# Fitting a minibinder to a deazaflavin-dependent oxidoreductase

A phenylalanine sits in a loop near the start of the target chain, offering an aromatic ring for a binder to lean on. The target is a nitroreductase family deazaflavin-dependent oxidoreductase from Streptomycetaceae, and its partner here is a 63-residue minibinder.

Target sequence: MLFQQAHIEAYESSDGKIGHEWMEGVYTLVLHTVGRTSGAVRKFAVIYREVDGRYVLVASRGGMDTHPNWYLNLVAQPEVQVQVAAEKFTVRAHTAEGPERAALWPLMVETFPTYAEYQQMTSRVLPVVVLTRV

Starting binder: MEVEMTLEEFRRLIRRLREKGLFSASPDYSYDEERNIVTARFPEEFRLQVFSILDEVFYDDDD

A model of the two together, with the target as the first chain:
């Protein structure tokens, strides 16, 4: 399975034919955030699950106690470009809260069981992010 | 567990493994110079630690 820059390069150069399925049954998108300090586009390959036409992510940062920069960037500038397989489009991000989060978190653990292990590594509640196509 | 990354990413991963004292997680690896891709195989028992470090290292960049 590909990671980070190698993943993004293969994904973009192949229109997602390489990298969209990251491992068996686990799919990724390329998220184009705006750096909250630099204003530069920052690209991240992130696991997603499609739920009711929306794309759901987890800001896990491998179970670390602080949020990943891509999540902080999305909070600061929530309308961003994504690439899902061969499709590129604009989405608006929001953090799932309360009942919405309660419904989505088990689905993300079903998609990638490691998220449950990450959550046990930290007291930080891992954000569940919902991307809606604009 | 087999992972693919650039040489620079691999160097950062190995440095972080050493800093955390995870020497038994050392991979067998090969480098494809034409594609700039390192293919590394980690012991499956270190899957969680390797994923966590990969997420940490690559999401640690300034914004």
């Amino acid at each position: 399975m590909l990671f980070q820059q190698a993943h993004i390069e293969a994904y973009e150069s192949s229109d997602g034919k390489i990298g969209h399925e990251w491992m068996e049954g686990v799919y990724t998108l390329v998220l184009h955030t705006v750096g909250r300090t630099s204003g530069a586009v920052r690209k991240f390959a992130v696991i997603y699950r499609e739920v009711d036409g929306r794309y759901v992510l987890v800001a896990s940062r491998g179970g670390m106690d602080t949020h990943p920069n891509w999540y902080l960037n999305l909070v600061a500038q929530p309308e961003v470009q994504v690439q899902v397989a061969a499709e590129k489009f604009t989405v608006r991000a929001h953090t799932a809260e309360g009942p919405e989060r309660a419904a989505l978190w088990p689905l993300m653990v079903e998609t990638f069981p490691t998220y449950a292990e990450y959550q046990q590594m930290t007291s930080r509640v891992l954000p569940v992010v919902v991307l809606t196509r604009v | 567990m087999e992972v693919e990354m650039t040489l620079e990413e691999f160097r950062r991963l190995i440095r972080r493994l050493r800093e955390k004292g995870l020497f038994s997680a050392s991979p067998d690896y090969s480098y494809d110079e034409e594609r700039n891709i390192v293919t590394a195989r980690f012991p499956e028992e270190f899957r969680l630690q390797v994923f966590s470090i990969l997420d940490e290292v690559f999401y640690d960049d300034d914004d």

Every structure and outcome below comes from a computed model of the interface, not from measurement.

## 1. E56Q, F58V and D62K

On the binder's second helix, E56 rests against target M64 and F58 against target Q4, while D62 in the tail grazes target R42 and N69. What happens with E56Q, F58V and D62K?

Prediction: The mutant comes out ahead, and all three mutations are kept. Q56 and V58 retain the old partners, and K62 lies against target R42, with a backbone hydrogen bond to N69. This brings two positive charges together, so the contacts do not readily explain the gain.

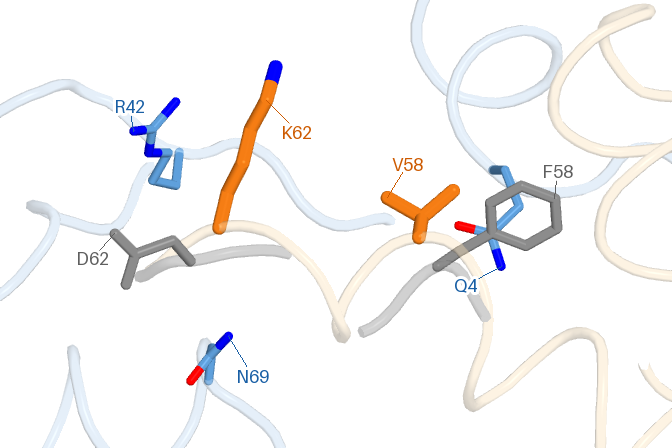
D62K and F58V beside target Q4, R42 and N69, with old side chains gray, new ones orange and target residues blue. The close-ups each come from a single predicted structure, whose polar contacts are dashed; only those that persist from model to model count as bonds in the text.

## 2. E4I, Y59G and D61A

In the binder's first strand, E4 pairs with the backbone of target M1 and F3 and touches L2. Binder Y59 leans on target F44 and W70, while D61 has no steady partner. How do E4I, Y59G and D61A fare?

Prediction: Predicted affinity is higher, making this the best design so far. I4 preserves the pairing, G59 keeps a backbone bond to target N69, and A61 reaches target F44 and N69. Smaller residues may let the tail settle closer, though no single mutation can be credited.

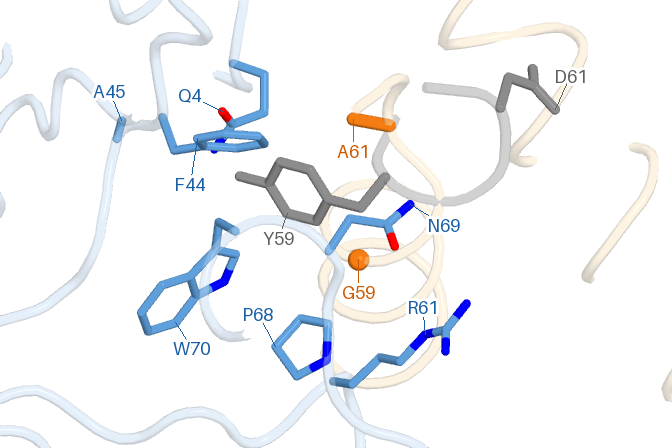
Y59G and D61A near target F44, N69 and W70.

## 3. M1Y, E9Q and L48F

Binder M1 touches target M1, and binder L48 touches target E117. On the first helix, E9 meets target F3 and hydrogen-bonds to the Q5 backbone. What do M1Y, E9Q and L48F do?

Prediction: They are strongly disfavored by the calculation and are dropped. The binder has no reliable placement, so crowding by the new rings is only a guess.

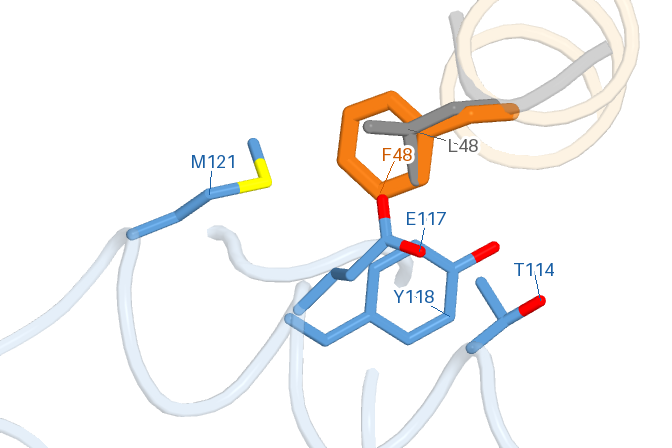
L48F near target T114, E117, Y118 and M121.

## 4. V3I, I4E and F51A

Binder V3 and I4 run along the target's first residues, while F51, on the second helix, nestles among target M1, W22 and F112. What follows from V3I, I4E and F51A?

Prediction: The mutant falls far behind in the prediction, with no dependable binding geometry. Earlier designs dock with glutamate at position 4, so losing the F51 ring is a likelier cause, though it is not tested alone.

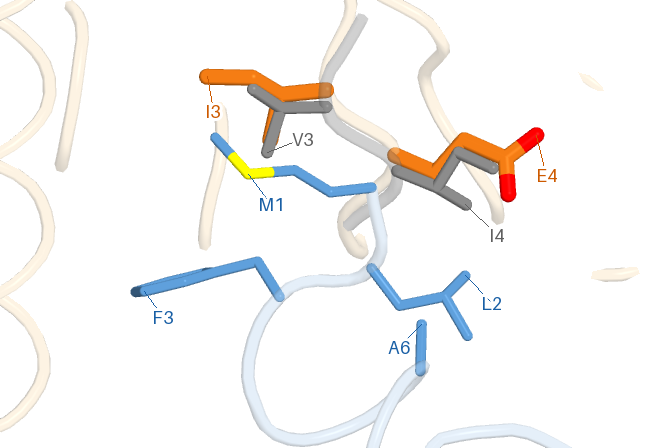
I4E and V3I beside target M1, L2, F3 and A6.

## 5. L48H, S52L and D63T

Binder L48 touches target E117, and binder S52 hydrogen-bonds to the backbone of target G62. The binder's last residue, D63, bonds to the target loop from R36 to S38. How do L48H, S52L and D63T compare?

Prediction: Together they are predicted to impair binding severely, and the model cannot place the binder with confidence. Leucine lacks serine's hydroxyl and threonine lacks aspartate's charge, so two polar anchors may weaken at once.

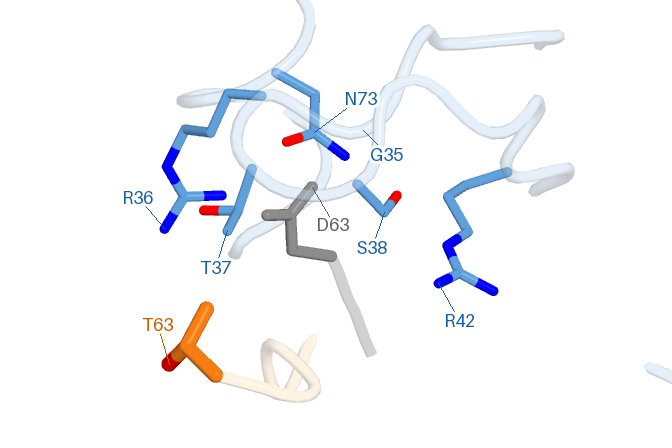
D63T, laid onto the earlier design's pose, near target R36, T37, S38 and R42.

## 6. P43N

P43 lies in a binder loop and makes no lasting contact with the target. Does P43N matter?

Prediction: It is predicted to be beneficial and is carried forward. N43 also stays off the target, and binder D63 loses a hydrogen bond to target T37, so contacts do not explain the result. Releasing proline's backbone constraint may help the loop position the second helix.

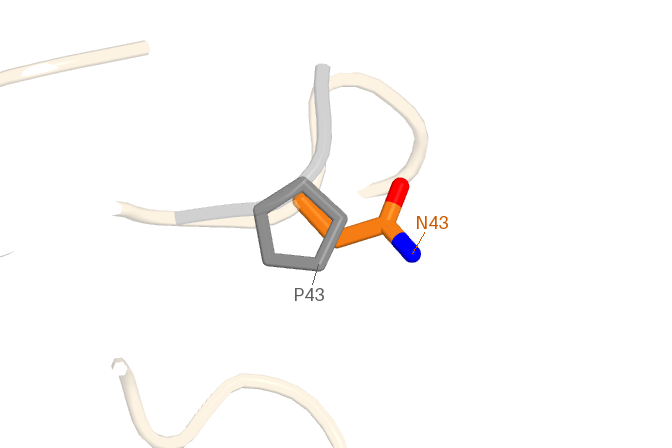
P43N, with no target residue close enough to draw.

## 7. E9R, I37N and F51Y

Binder E9 engages target F3 and Q5, and I37, in the third strand, just brushes target A6. Binder F51 sits among target M1, W22, F112 and T114. What comes of E9R, I37N and F51Y?

Prediction: Predicted affinity is far lower, and no trustworthy complex emerges. The charge reversal, a polar group in the strand or a hydroxyl in a largely nonpolar pocket could each be responsible.

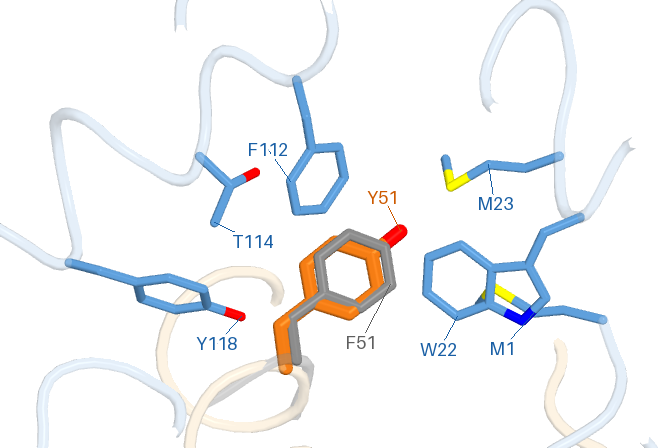
F51Y among target M1, W22, F112 and Y118.

## 8. R16Q, S52P and V58G

R16, on the binder's first helix, has no steady partner. Binder S52 bonds to target G62, and binder V58 touches target F3, Q4 and F44. What is the effect of R16Q, S52P and V58G?

Prediction: The calculation heavily disfavors this mutant and leaves its placement unresolved. Proline and glycine both tend to destabilize helices, so the second helix may lose its shape along with these contacts.

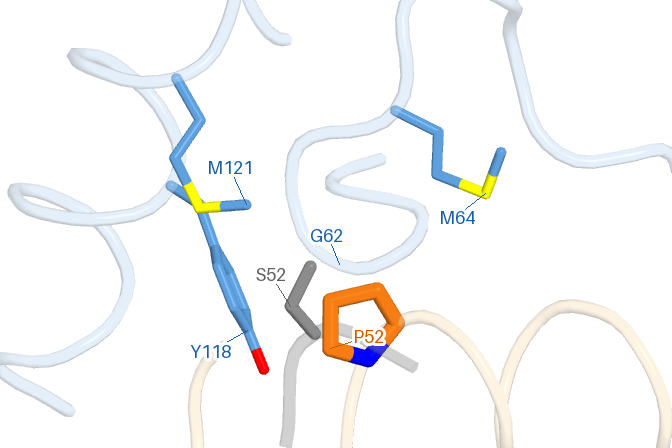
S52P near target G62, M64, Y118 and M121.

## 9. E45K

E45 occupies the binder loop before the second helix, without a regular target contact. What does reversing its charge with E45K do?

Prediction: The mutation is predicted to be neutral and is not kept. K45 finds no partner either, which suggests that charge matters little here.

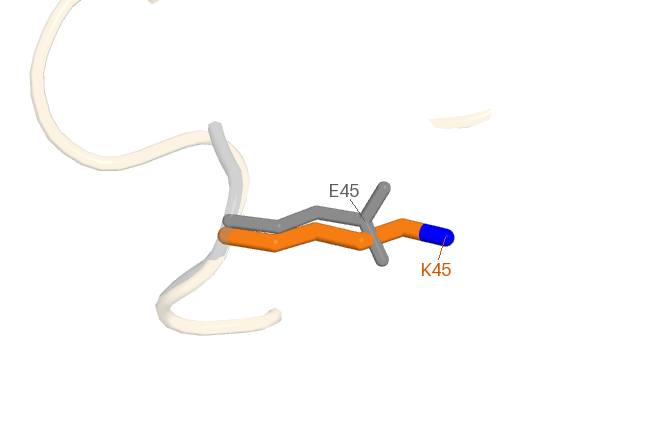
E45K, with no target residue near enough to show.

## 10. F51M, L54Q and Q56F

Along the binder's second helix, F51 occupies the pocket at target W22, L54 meets target F3, and Q56 meets target M64. How does the design respond to F51M, L54Q and Q56F?

Prediction: It comes out far behind the best design so far, without a convincing docked structure. Losing an aromatic ring and making a leucine polar may erode the hydrophobic face, although Q56F could contribute too.

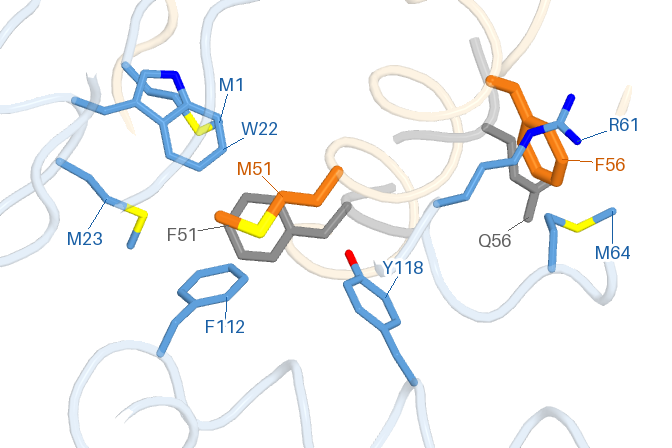
F51M and Q56F near target W22, M64 and F112.

## 11. G59N

Near the end of the second helix, binder G59 hydrogen-bonds through its backbone to target R61. What happens when G59N adds a side chain?

Prediction: The mutation is predicted to be strongly deleterious. N59 touches target R61 and P68 and bonds to N69, but binder V3, V57 and A61 lose their contacts with target M1, F3 and F44, respectively. A side chain here seems to shift the binder, costing nonpolar packing elsewhere.

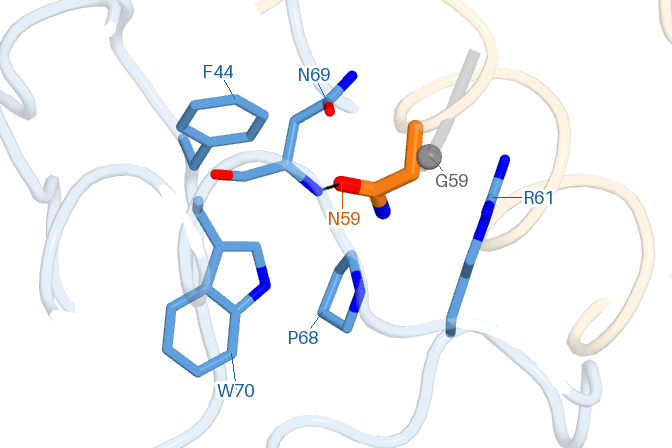
G59N beside target F44, R61, P68 and N69.

## 12. R16Q, V58F and A61K

Binder V58 lies against target F3, Q4 and F44, and binder A61 shares F44. R16 still lacks a steady partner. Where do R16Q, V58F and A61K lead?

Prediction: Predicted affinity drops sharply, and the binder's position becomes uncertain. The space around target F44 may be too tight for both larger residues. Phenylalanine at 58 does dock in the starting design, so its fit may depend on its neighbors.

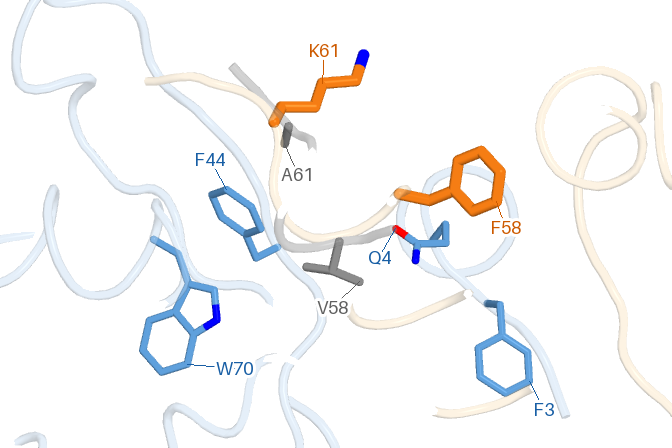
V58F and A61K near target F3, Q4, F44 and W70.

## 13. I4L

Binder I4 makes backbone hydrogen bonds with target M1 and F3 and rests on L2. Does moving the side chain's branch point with I4L change anything?

Prediction: The two designs come out about level, and I4 stays. L4 makes the same contacts, as glutamate does earlier, suggesting that this position works mainly through its backbone.

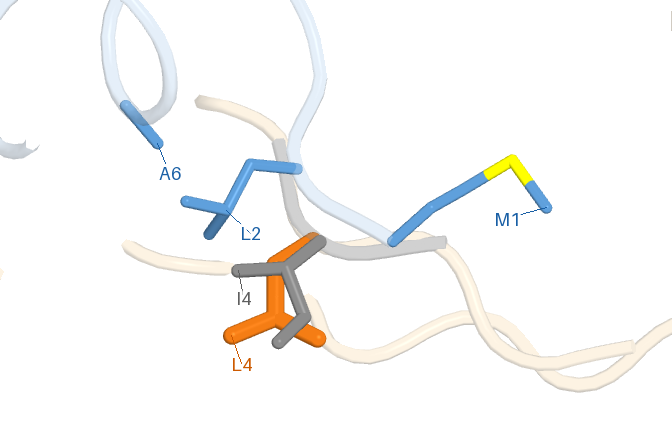
I4L beside target M1, L2 and A6.

## 14. I53A

I53 is on the binder's second helix but has no consistent target contact. What does trimming it with I53A do?

Prediction: The mutation is predicted to improve binding and is kept. A53 also lacks a partner, but binder Q56 gains a hydrogen bond to the target G62 backbone, and binder D63 regains one to target T37. Alanine favors helices and may help this one seat itself.

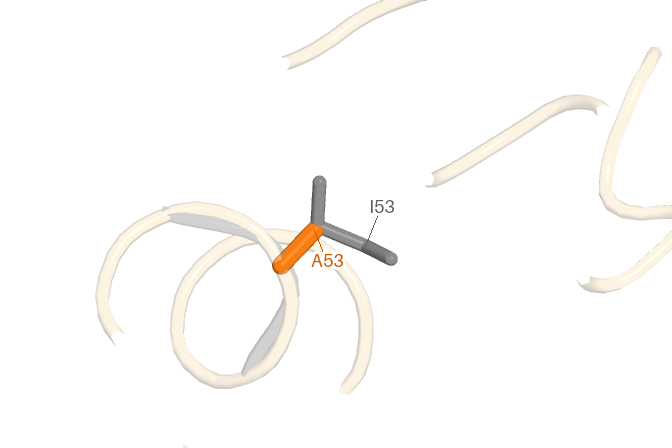
I53A, with no target residue within drawing distance.

## 15. L54Y

Binder L54 presses against the ring of target F3. How does a second ring, introduced by L54Y, fare?

Prediction: It is strongly disfavored by the calculation. Y54 touches target F3 and W22 and bonds to the Q4 backbone, but binder V58 loses target F3 and binder Q56 loses its bond to target G62. The bulkier residue probably displaces its neighbors, outweighing its own new contacts.

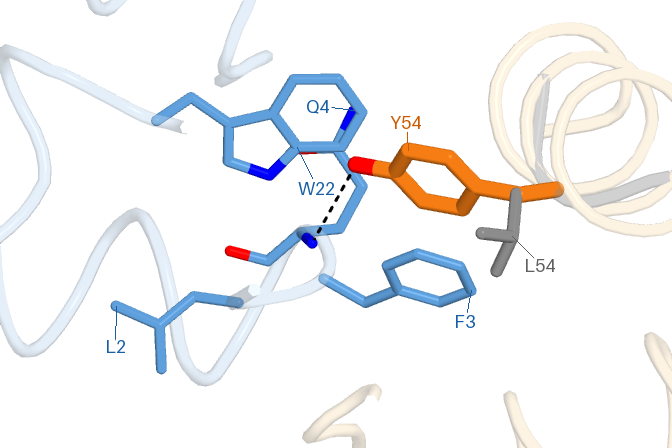
L54Y among target L2, F3, Q4 and W22.

## 16. Q56S

Binder Q56 touches target M64 and hydrogen-bonds to the G62 backbone. What happens when Q56S shortens it?

Prediction: Predicted affinity is about unchanged, and Q56 remains. S56 still touches target M64 but lacks the hydrogen bond, so that bond probably contributes little and is unlikely to explain the I53A result alone.

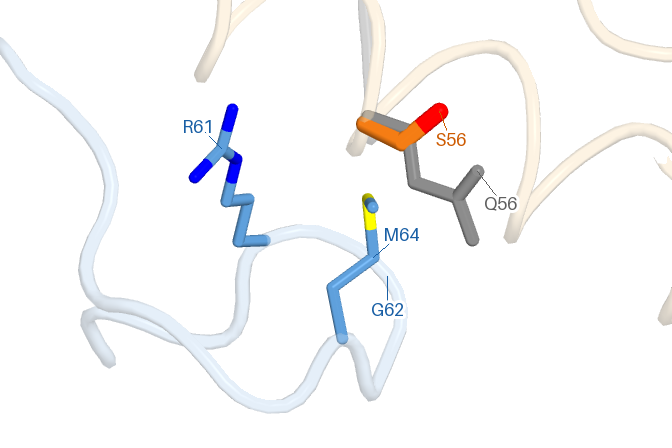
Q56S near target R61, G62 and M64.

## What this target wants

The best design overall is mutant 14, which comes out far ahead of the start in the prediction and has a confidently modelled interface. It carries E4I, P43N, I53A, E56Q, F58V, Y59G, D61A and D62K.

Final binder: MEVIMTLEEFRRLIRRLREKGLFSASPDYSYDEERNIVTARFNEEFRLQVFSALDQVVGDAKD

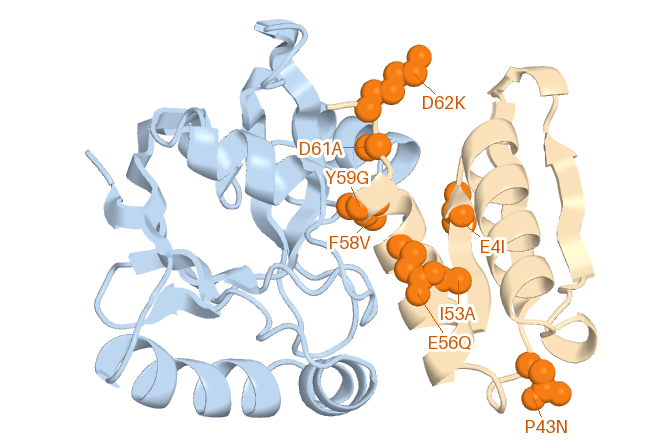
The final complex, with the target pale blue, the binder pale orange and side chains that differ from the start as orange spheres.

The predictions favor a binder strand paired with the backbone of target M1 and F3, with isoleucine or leucine at position 4. Beside it they favor a hydrophobic helix face: binder F51 against target W22 and F112, and the aliphatic L54 and V58 around target F3. The case for F51 and V58 rests on combined mutations.

Polar contacts complete the modelled interface. Binder E9 bonds to the target Q5 backbone, binder S52 and D55 to the target loop around G62, and binder D63 to target T37 and S38. Binder D60 and D63 form salt bridges with target R61 and R42, respectively. None of these is tested alone.

The calculation also favors small residues at binder positions 59 and 61 and, away from direct contact, asparagine at 43 and alanine at 53. It tolerates lysine at 45 and serine at 56. Its clearest warnings are tyrosine at 54 and asparagine at 59, where a larger side chain gains contacts of its own while others are lost.